Designing a minibinder against a Panacea domain-containing protein

The target was a Panacea domain-containing protein from an uncultured Megasphaera species.

Target sequence: MSYTAKEVAKWFLNYNQYEQKVYGDTEYISDSKLQKLLYYAYGAYLAIYDQRLFDEPIQAGQHGPFVQSVYEAYKHFGLKGITEFEPLQEVFSEQAQSVLQWVYENFGQYTAWALRNMTHAEDPWQEAIANSAMSDAAIVAFFQRNYVEVV

Starting binder: VENPDGLVRLRDPTEEEAIEALRRAFESMPPDAAERGEGLTPEEVEATEERIRAQRARVRARRRR

Backbone model:
Amino acid sequence: MSYTAKEVAKWFLNYNQYEQKVYGDTEYISDSKLQKLLYYAYGAYLAIYDQRLFDEPIQAGQHGPFVQSVYEAYKHFGLKGITEFEPLQEVFSEQAQSVLQWVYENFGQYTAWALRNMTHAEDPWQEAIANSAMSDAAIVAFFQRNYVEVV
Amino acid sequence: VENPDGLVRLRDPTEEEAIEALRRAFESMPPDAAERGEGLTPEEVEATEERIRAQRARVRARRRR
């Protein structure tokens, strides 16, 4: 079972809002940063569970991976942090929540520019045709090599 | 995060790996990125490194329980 990319995006935005309430000094997430978090979540989920987190394609944009529908939903914030926190329409499974939390905890501290440059150095983005969908096979290979280990 | 069979798990990058990734990203920025408000100054890189260390310490403390 997969989710929509926008529902996953809403999870990250709501988690960011929760962290602001708890810690008070967390920055809001920009659309660009949100897109990278979506990509890392998709790749991690695919690599560990062999399942697509969402079915929308991840495009190899000039500024890194992005999902068109999520861009259209949040592009009105421009470069600013997103302050729109919509309620979730679905309950994420424990497996999905664990991956989303793992992504937020390990990649959420970077800026959008840092994440952009990181993705530009990685095979899945480099192997894709510009502005075309990034390959699941390339994504799985990269994530399994770098982020999956034997217990 | 482990797969259903418990044979593999998602690995957390170490603090050193995270700091190195940030520094490589900063060194790769086009010179004009800071002028557009999207890049980082050296001071902002240092502040981000401190946030990385704080976040990693928080995660490690949570997992040691």

All structures and binding outcomes described here were predicted by computer, and none was measured in a laboratory.

The first mutant of the binder was R9Y/A18V/R58F. R9 had paired its backbone with target E149 and formed a salt bridge to it, A18 had a backbone hydrogen bond to target Y110, and R58 lay against target Y23. The mutant ranked lower than the starting design, which remained the baseline. It could not be placed reliably on the target, so the cause was unclear.

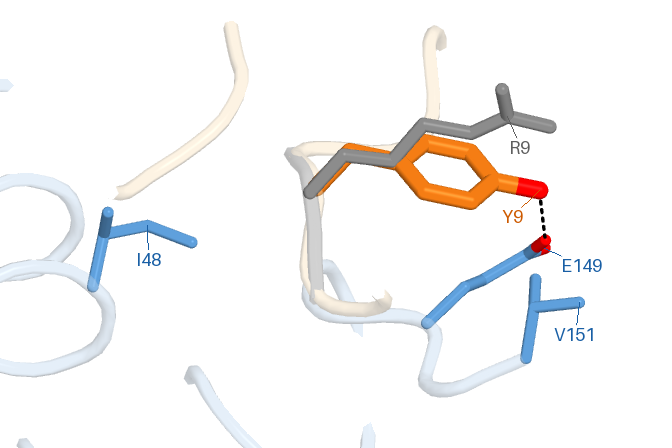
R9Y near target I48, E149 and V151, with the old side chain gray, the new one orange and target residues blue. Dashes in these pictures mark polar contacts in a single prediction; the discussion ignores those that don't recur across predictions.

In R36F/E38R/R56F, the original R36 had no stable partner, E38 grazed target W113, and R56 hydrogen-bonded to target N106. The set was predicted to be harmless and was not kept. F36 settled against target H63, W113 and their neighbors, while F56 lost the hydrogen bond, so gain and loss may have cancelled.

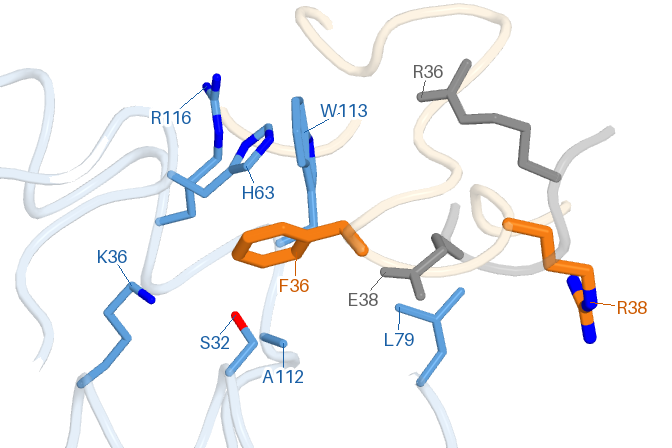
R36F/E38R near target H63, W113 and R116, with the old binder laid onto the new pose.

R11Y/A21L/R63Q changed residues that had touched target N146, Y147 and E149 (R11), M118 (A21) and E105 (R63). Predicted affinity hardly moved, and the baseline stayed. Y11 preserved the backbone pairing with target Y147, and L21 still met target M118. Q63 gave up a salt bridge, which was apparently dispensable.

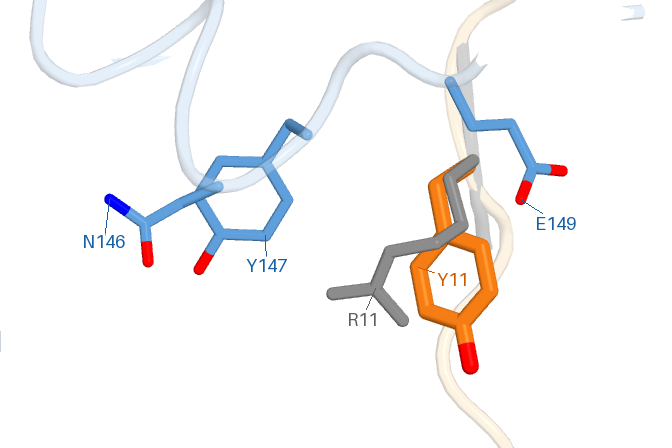
R11Y beside target N146, Y147 and E149.

Next came V8H/R36F/L40S. V8 had rested on target I48, V148 and E149, R36 was unengaged, and L40 touched target T111. The mutant ranked about level and was set aside. H8 lay against target V148 and V150, and S40 had no lasting contact. F36 again reached the patch around target W113, without a net benefit.

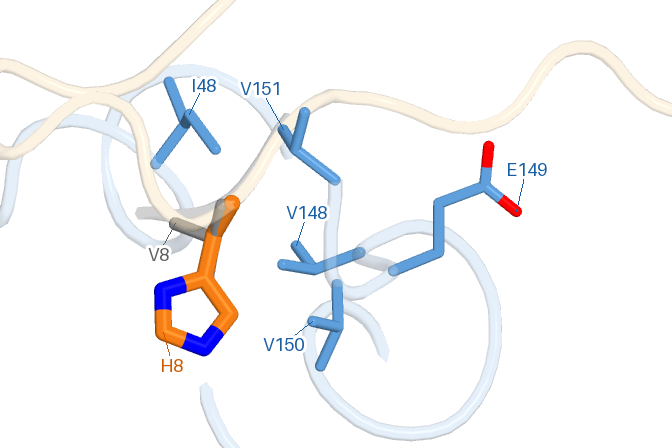
V8H among target I48 and V148 to V151.

P13S/E38D/T48V altered a loop proline lying against target N106 and Y147, and residues that only brushed target W113 (E38) and Q109 and T111 (T48). This mutant was predicted to bind better and became the baseline. S13 hydrogen-bonded to target N106 through both backbone and side chain, D38 leaned on target W113, and V48 met target T111. Serine offers an amide hydrogen and a hydroxyl that proline lacks, which may have helped, although no mutation was tested alone.

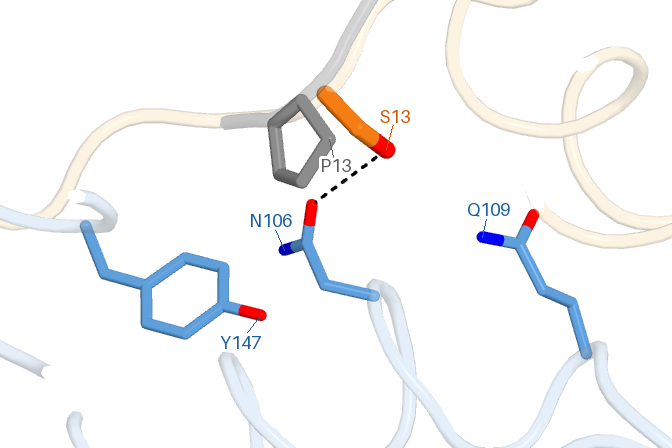
P13S beside target N106, Q109 and Y147.

Before M29Q/Q55M, the binder's loop residue M29 had touched target W113, and Q55 in its second helix had touched target Q109. Predicted affinity increased, and both mutations were carried forward. Q29 hydrogen-bonded to target N117, while M55 lay across target Y104 and E105. Either match could have contributed: an amide facing an amide, or a flexible nonpolar chain beside an aromatic ring.

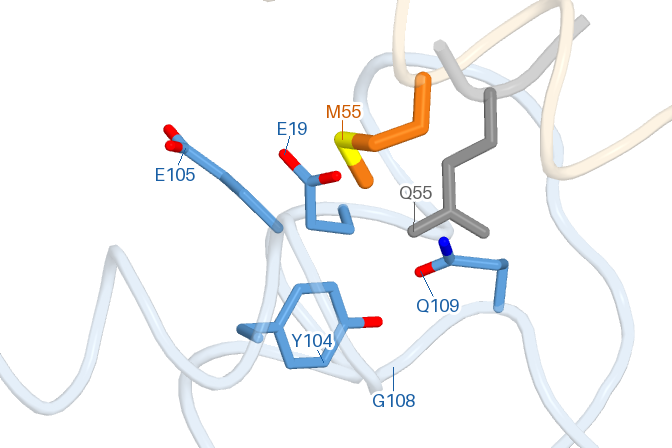
Q55M near target Y104, E105 and Q109.

In V8I/P31E/R56H, V8 had contacted target V148 and E149, P31 had no regular partner, and R56 hydrogen-bonded to the backbone of target E105. The combination was predicted to be harmful and was dropped. I8 reached target I48 and E31 stayed unengaged, but H56 merely grazed target Q109. Histidine was perhaps too short to replace arginine's bond.

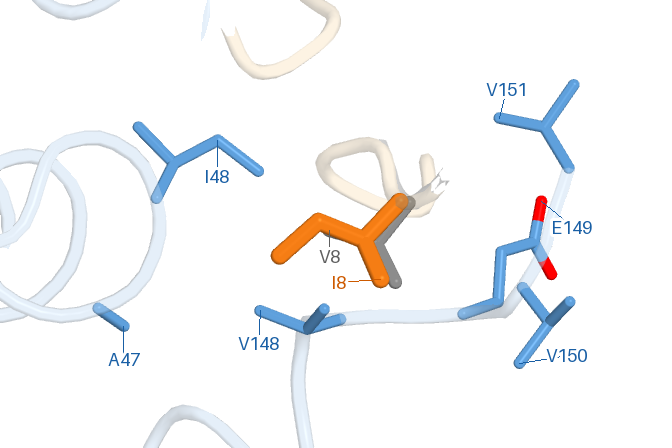
V8I near target I48, V148 and E149.

G39T/R56Q replaced a loop glycine that skimmed target W113 and the same arginine bonded to target E105. It ranked lower than the baseline. Q56 bonded to target Q109 instead, T39 found no partner, and binder L40 left target W113 and A114. The cost may have come from the exchanged bond or from restricting a flexible loop.

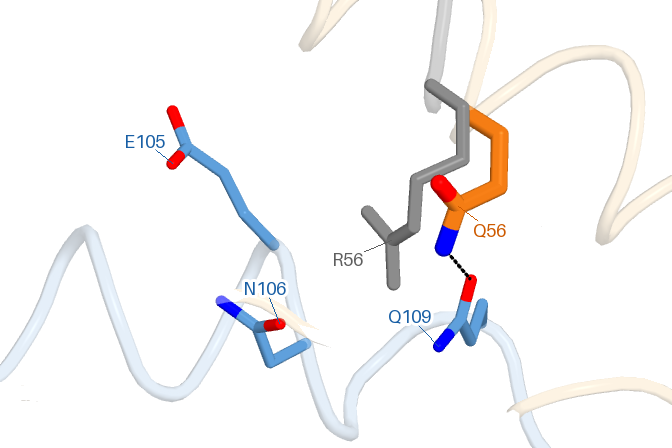
R56Q beside target E105, N106 and Q109.

R9M/L10K/E44D involved the binder's strand, where R9 paired with target E149 and L10 sat in a hydrophobic pocket of target A44, I48 and W102. E44 lightly touched target T111 and W113. Predicted binding was about unchanged, and the baseline stood. D44 made no stable contact, but M9 now met target I48, V99 and W102, and K10 paired with target Y147. The strand appeared to have slipped by a residue, letting methionine fill the pocket and sparing lysine from burial.

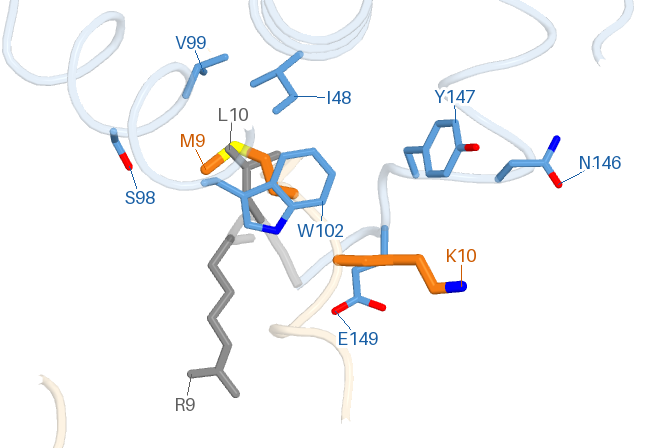
R9M/L10K near target I48, W102 and Y147, with the old binder laid onto the new pose.

V8K/L10K/I52T replaced the pocket leucine together with V8, which lay on target V148 and E149, and I52, which lay on target Q109. Predicted affinity decreased sharply, and no dependable bound structure emerged. Plausibly, with lysine, arginine and lysine at binder positions 8 to 10, no nonpolar neighbor could slide into the pocket.

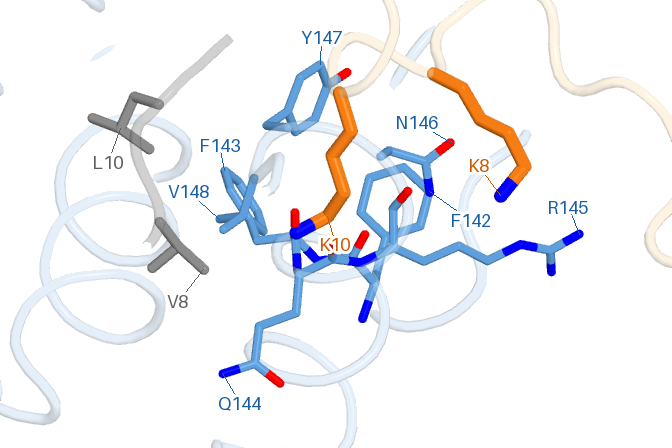
V8K/L10K near target N146, Y147 and V148, with the mutant laid onto the earlier design's pose.

In R9E/L10I/L40A, the old residues had supplied the salt bridge to target E149, filled the pocket, and covered target W113 and A114, respectively. The mutant was predicted to bind worse. E9 retained the backbone pairing but not the salt bridge, I10 no longer reached target A44, and A40 lost target A114. Both an acid facing an acid and looser packing could have hurt.

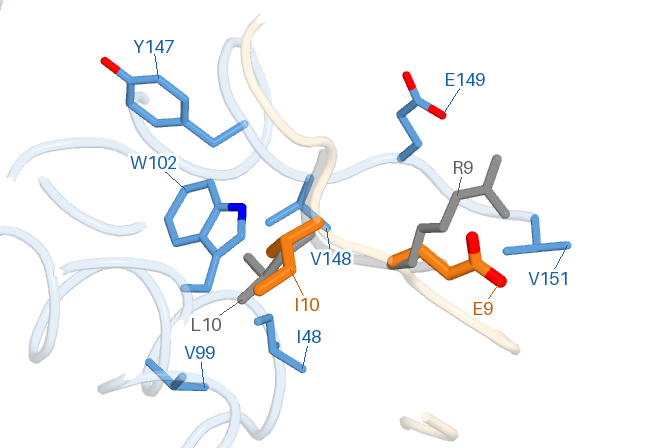
R9E/L10I among target I48, W102, E149 and V151.

N3D/L10D changed N3, which touched target I48, and L10, which nestled among target A44, I48 and W102. It ranked far lower, and its binding geometry was uncertain. Burying a carboxylate among nonpolar groups strips away its water without compensation, making L10D the likelier cause.

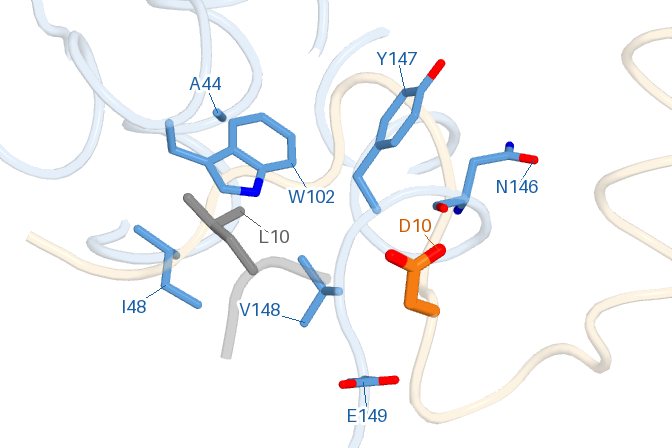
L10D near target A44, I48 and W102, with the mutant laid onto the earlier design's pose.

N3S/L10I/A18R revisited those two neighbors of target I48 and added A18, whose backbone bonded to target Y110. Together the mutations were predicted to be harmful. S3 and I10 kept the old partners, and R18 added hydrogen bonds to target E105, N106 and Q109. However, binder A25 and Q29 lost their bonds to target N117, so losses elsewhere may have outweighed local gains.

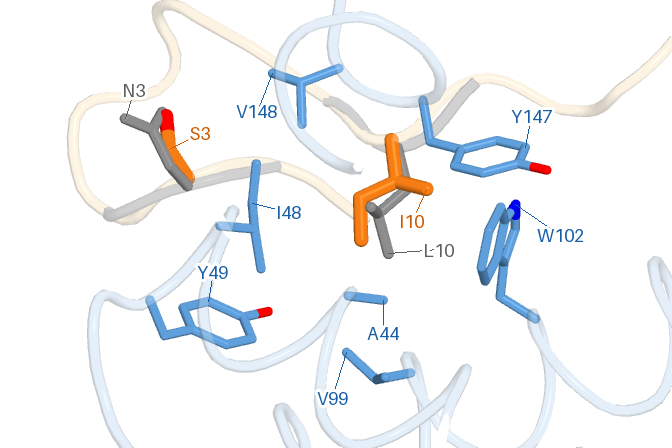
N3S/L10I near target A44, I48, Y49 and W102.

R9I/L10M/R56Y replaced the binder's partners for target E149, the pocket and the target E105 backbone. The mutant was predicted to bind much worse. No trustworthy complex was available to explain this, but keeping position 10 nonpolar was evidently not enough when both arginines also changed.

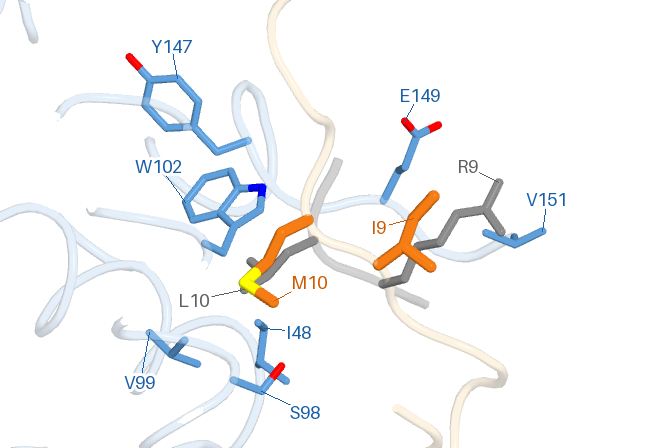
R9I/L10M near target I48, W102 and E149.

In N3S/R11I/E44D, N3 had touched target I48, R11 had hydrogen-bonded to target W102, N146 and Y147, and E44 had skimmed target T111 and W113. Predicted affinity decreased. S3 and D44 had no lasting partners, and I11 kept its backbone bonds but lost the side-chain bond to target N146. Since R11Y had shed that bond harmlessly, other losses, such as that between binder Q29 and target N117, may have mattered more.

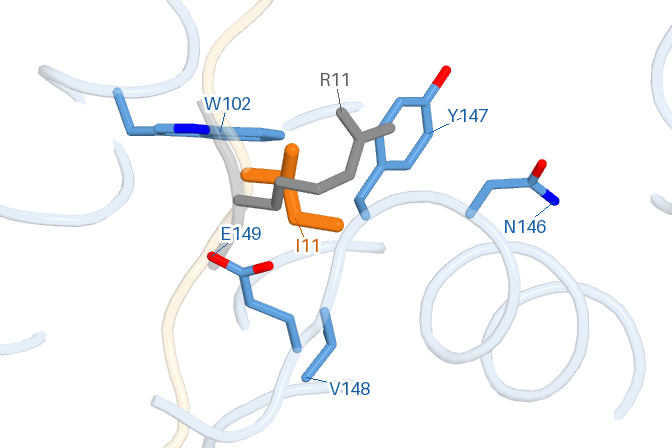
R11I beside target W102, N146, Y147 and E149.

V1N/A21R/D38E changed V1, which lay on target I48, Y49 and S98, A21 in the first helix, which scarcely reached target Y110, and D38, which touched target W113. The set was predicted to be helpful and became the baseline. N1 let go of the target and E38 stayed on target W113, while R21 stretched along target F107 and M118 and hydrogen-bonded to target Y110. Arginine's long nonpolar stem and polar tip probably suited this surface, though its effect was not isolated.

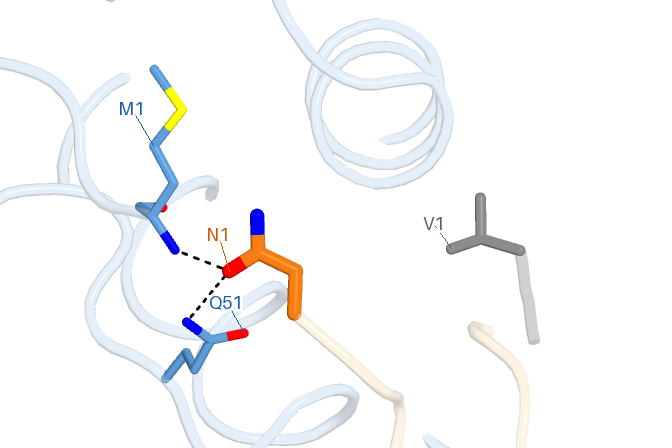
V1N with target M1 and Q51, with the old binder laid onto the new pose.

Before V8I/R9V/A18I, V8 had rested on target I48 and V148, R9 formed its salt bridge with target E149, and A18 bonded to target Y110. The mutant ranked lower and was not kept. I18 added packing against target Y110, but I8 lost target V148, and V9 kept the backbone pairing without the salt bridge. A weaker hold on the target's strand was a plausible cause.

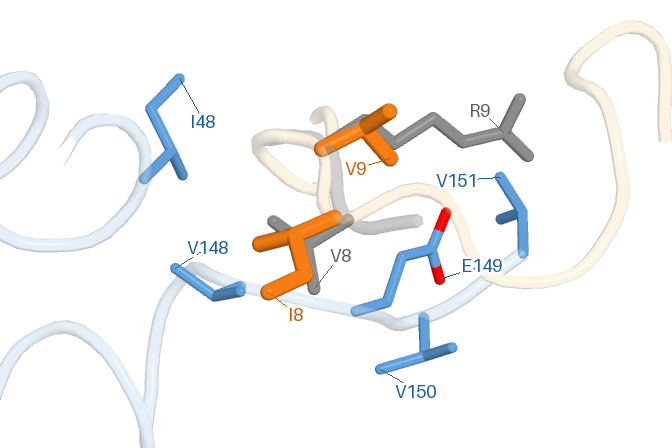
V8I/R9V beside target I48, V148, E149 and V151.

The best design overall carried V1N/P13S/A21R/M29Q/T48V/Q55M, with position 38 back at its original glutamate. It ranked far higher than the starting design, and its interface was modelled with confidence.

Final binder: NENPDGLVRLRDSTEEEAIERLRRAFESQPPDAAERGEGLTPEEVEAVEERIRAMRARVRARRRR

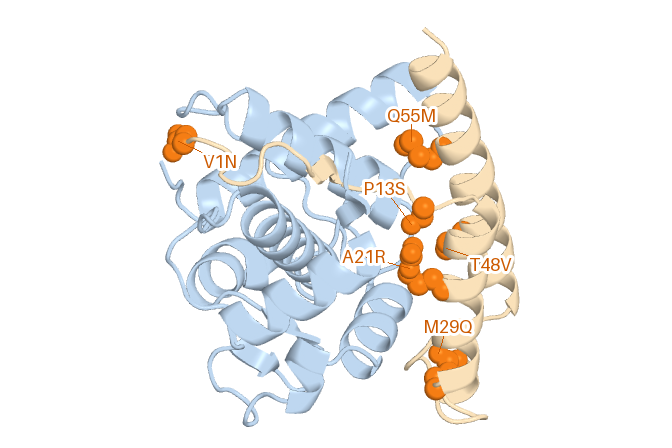
The whole final complex, with the target pale blue, the binder pale orange and side chains that differ from the start as orange spheres.

The predictions favored a binder whose residues 7 to 11 paired backbones with target Y147, E149 and V151. On that stretch they favored leucine at position 10 for the pocket of target A44, I48, V99 and W102, flanked by a compact valine at 8 and an arginine at 9 facing target E149. Position 11 seemed to work mainly through its backbone and tolerated tyrosine.

Beyond the strand, the favored binder had a small polar serine at 13 near target N106, a long arginine at 21 across target F107, Y110 and M118, and an amide at 29 for target N117. Nonpolar side chains at 40, 48 and 55 covered target W113, Y110 and Y104, respectively. Arginine at 56 reached the target E105 backbone, and mutants replacing it ranked lower except for an early one that also carried R36F. All these preferences were inferred from mutations made in groups.

The predictions argued most strongly against a charge at binder position 10 with no nonpolar neighbor to take over the pocket. They also disfavored giving up the R9 salt bridge, tolerated only when the strand slipped, and adding contacts at the expense of existing hydrogen bonds to target N117.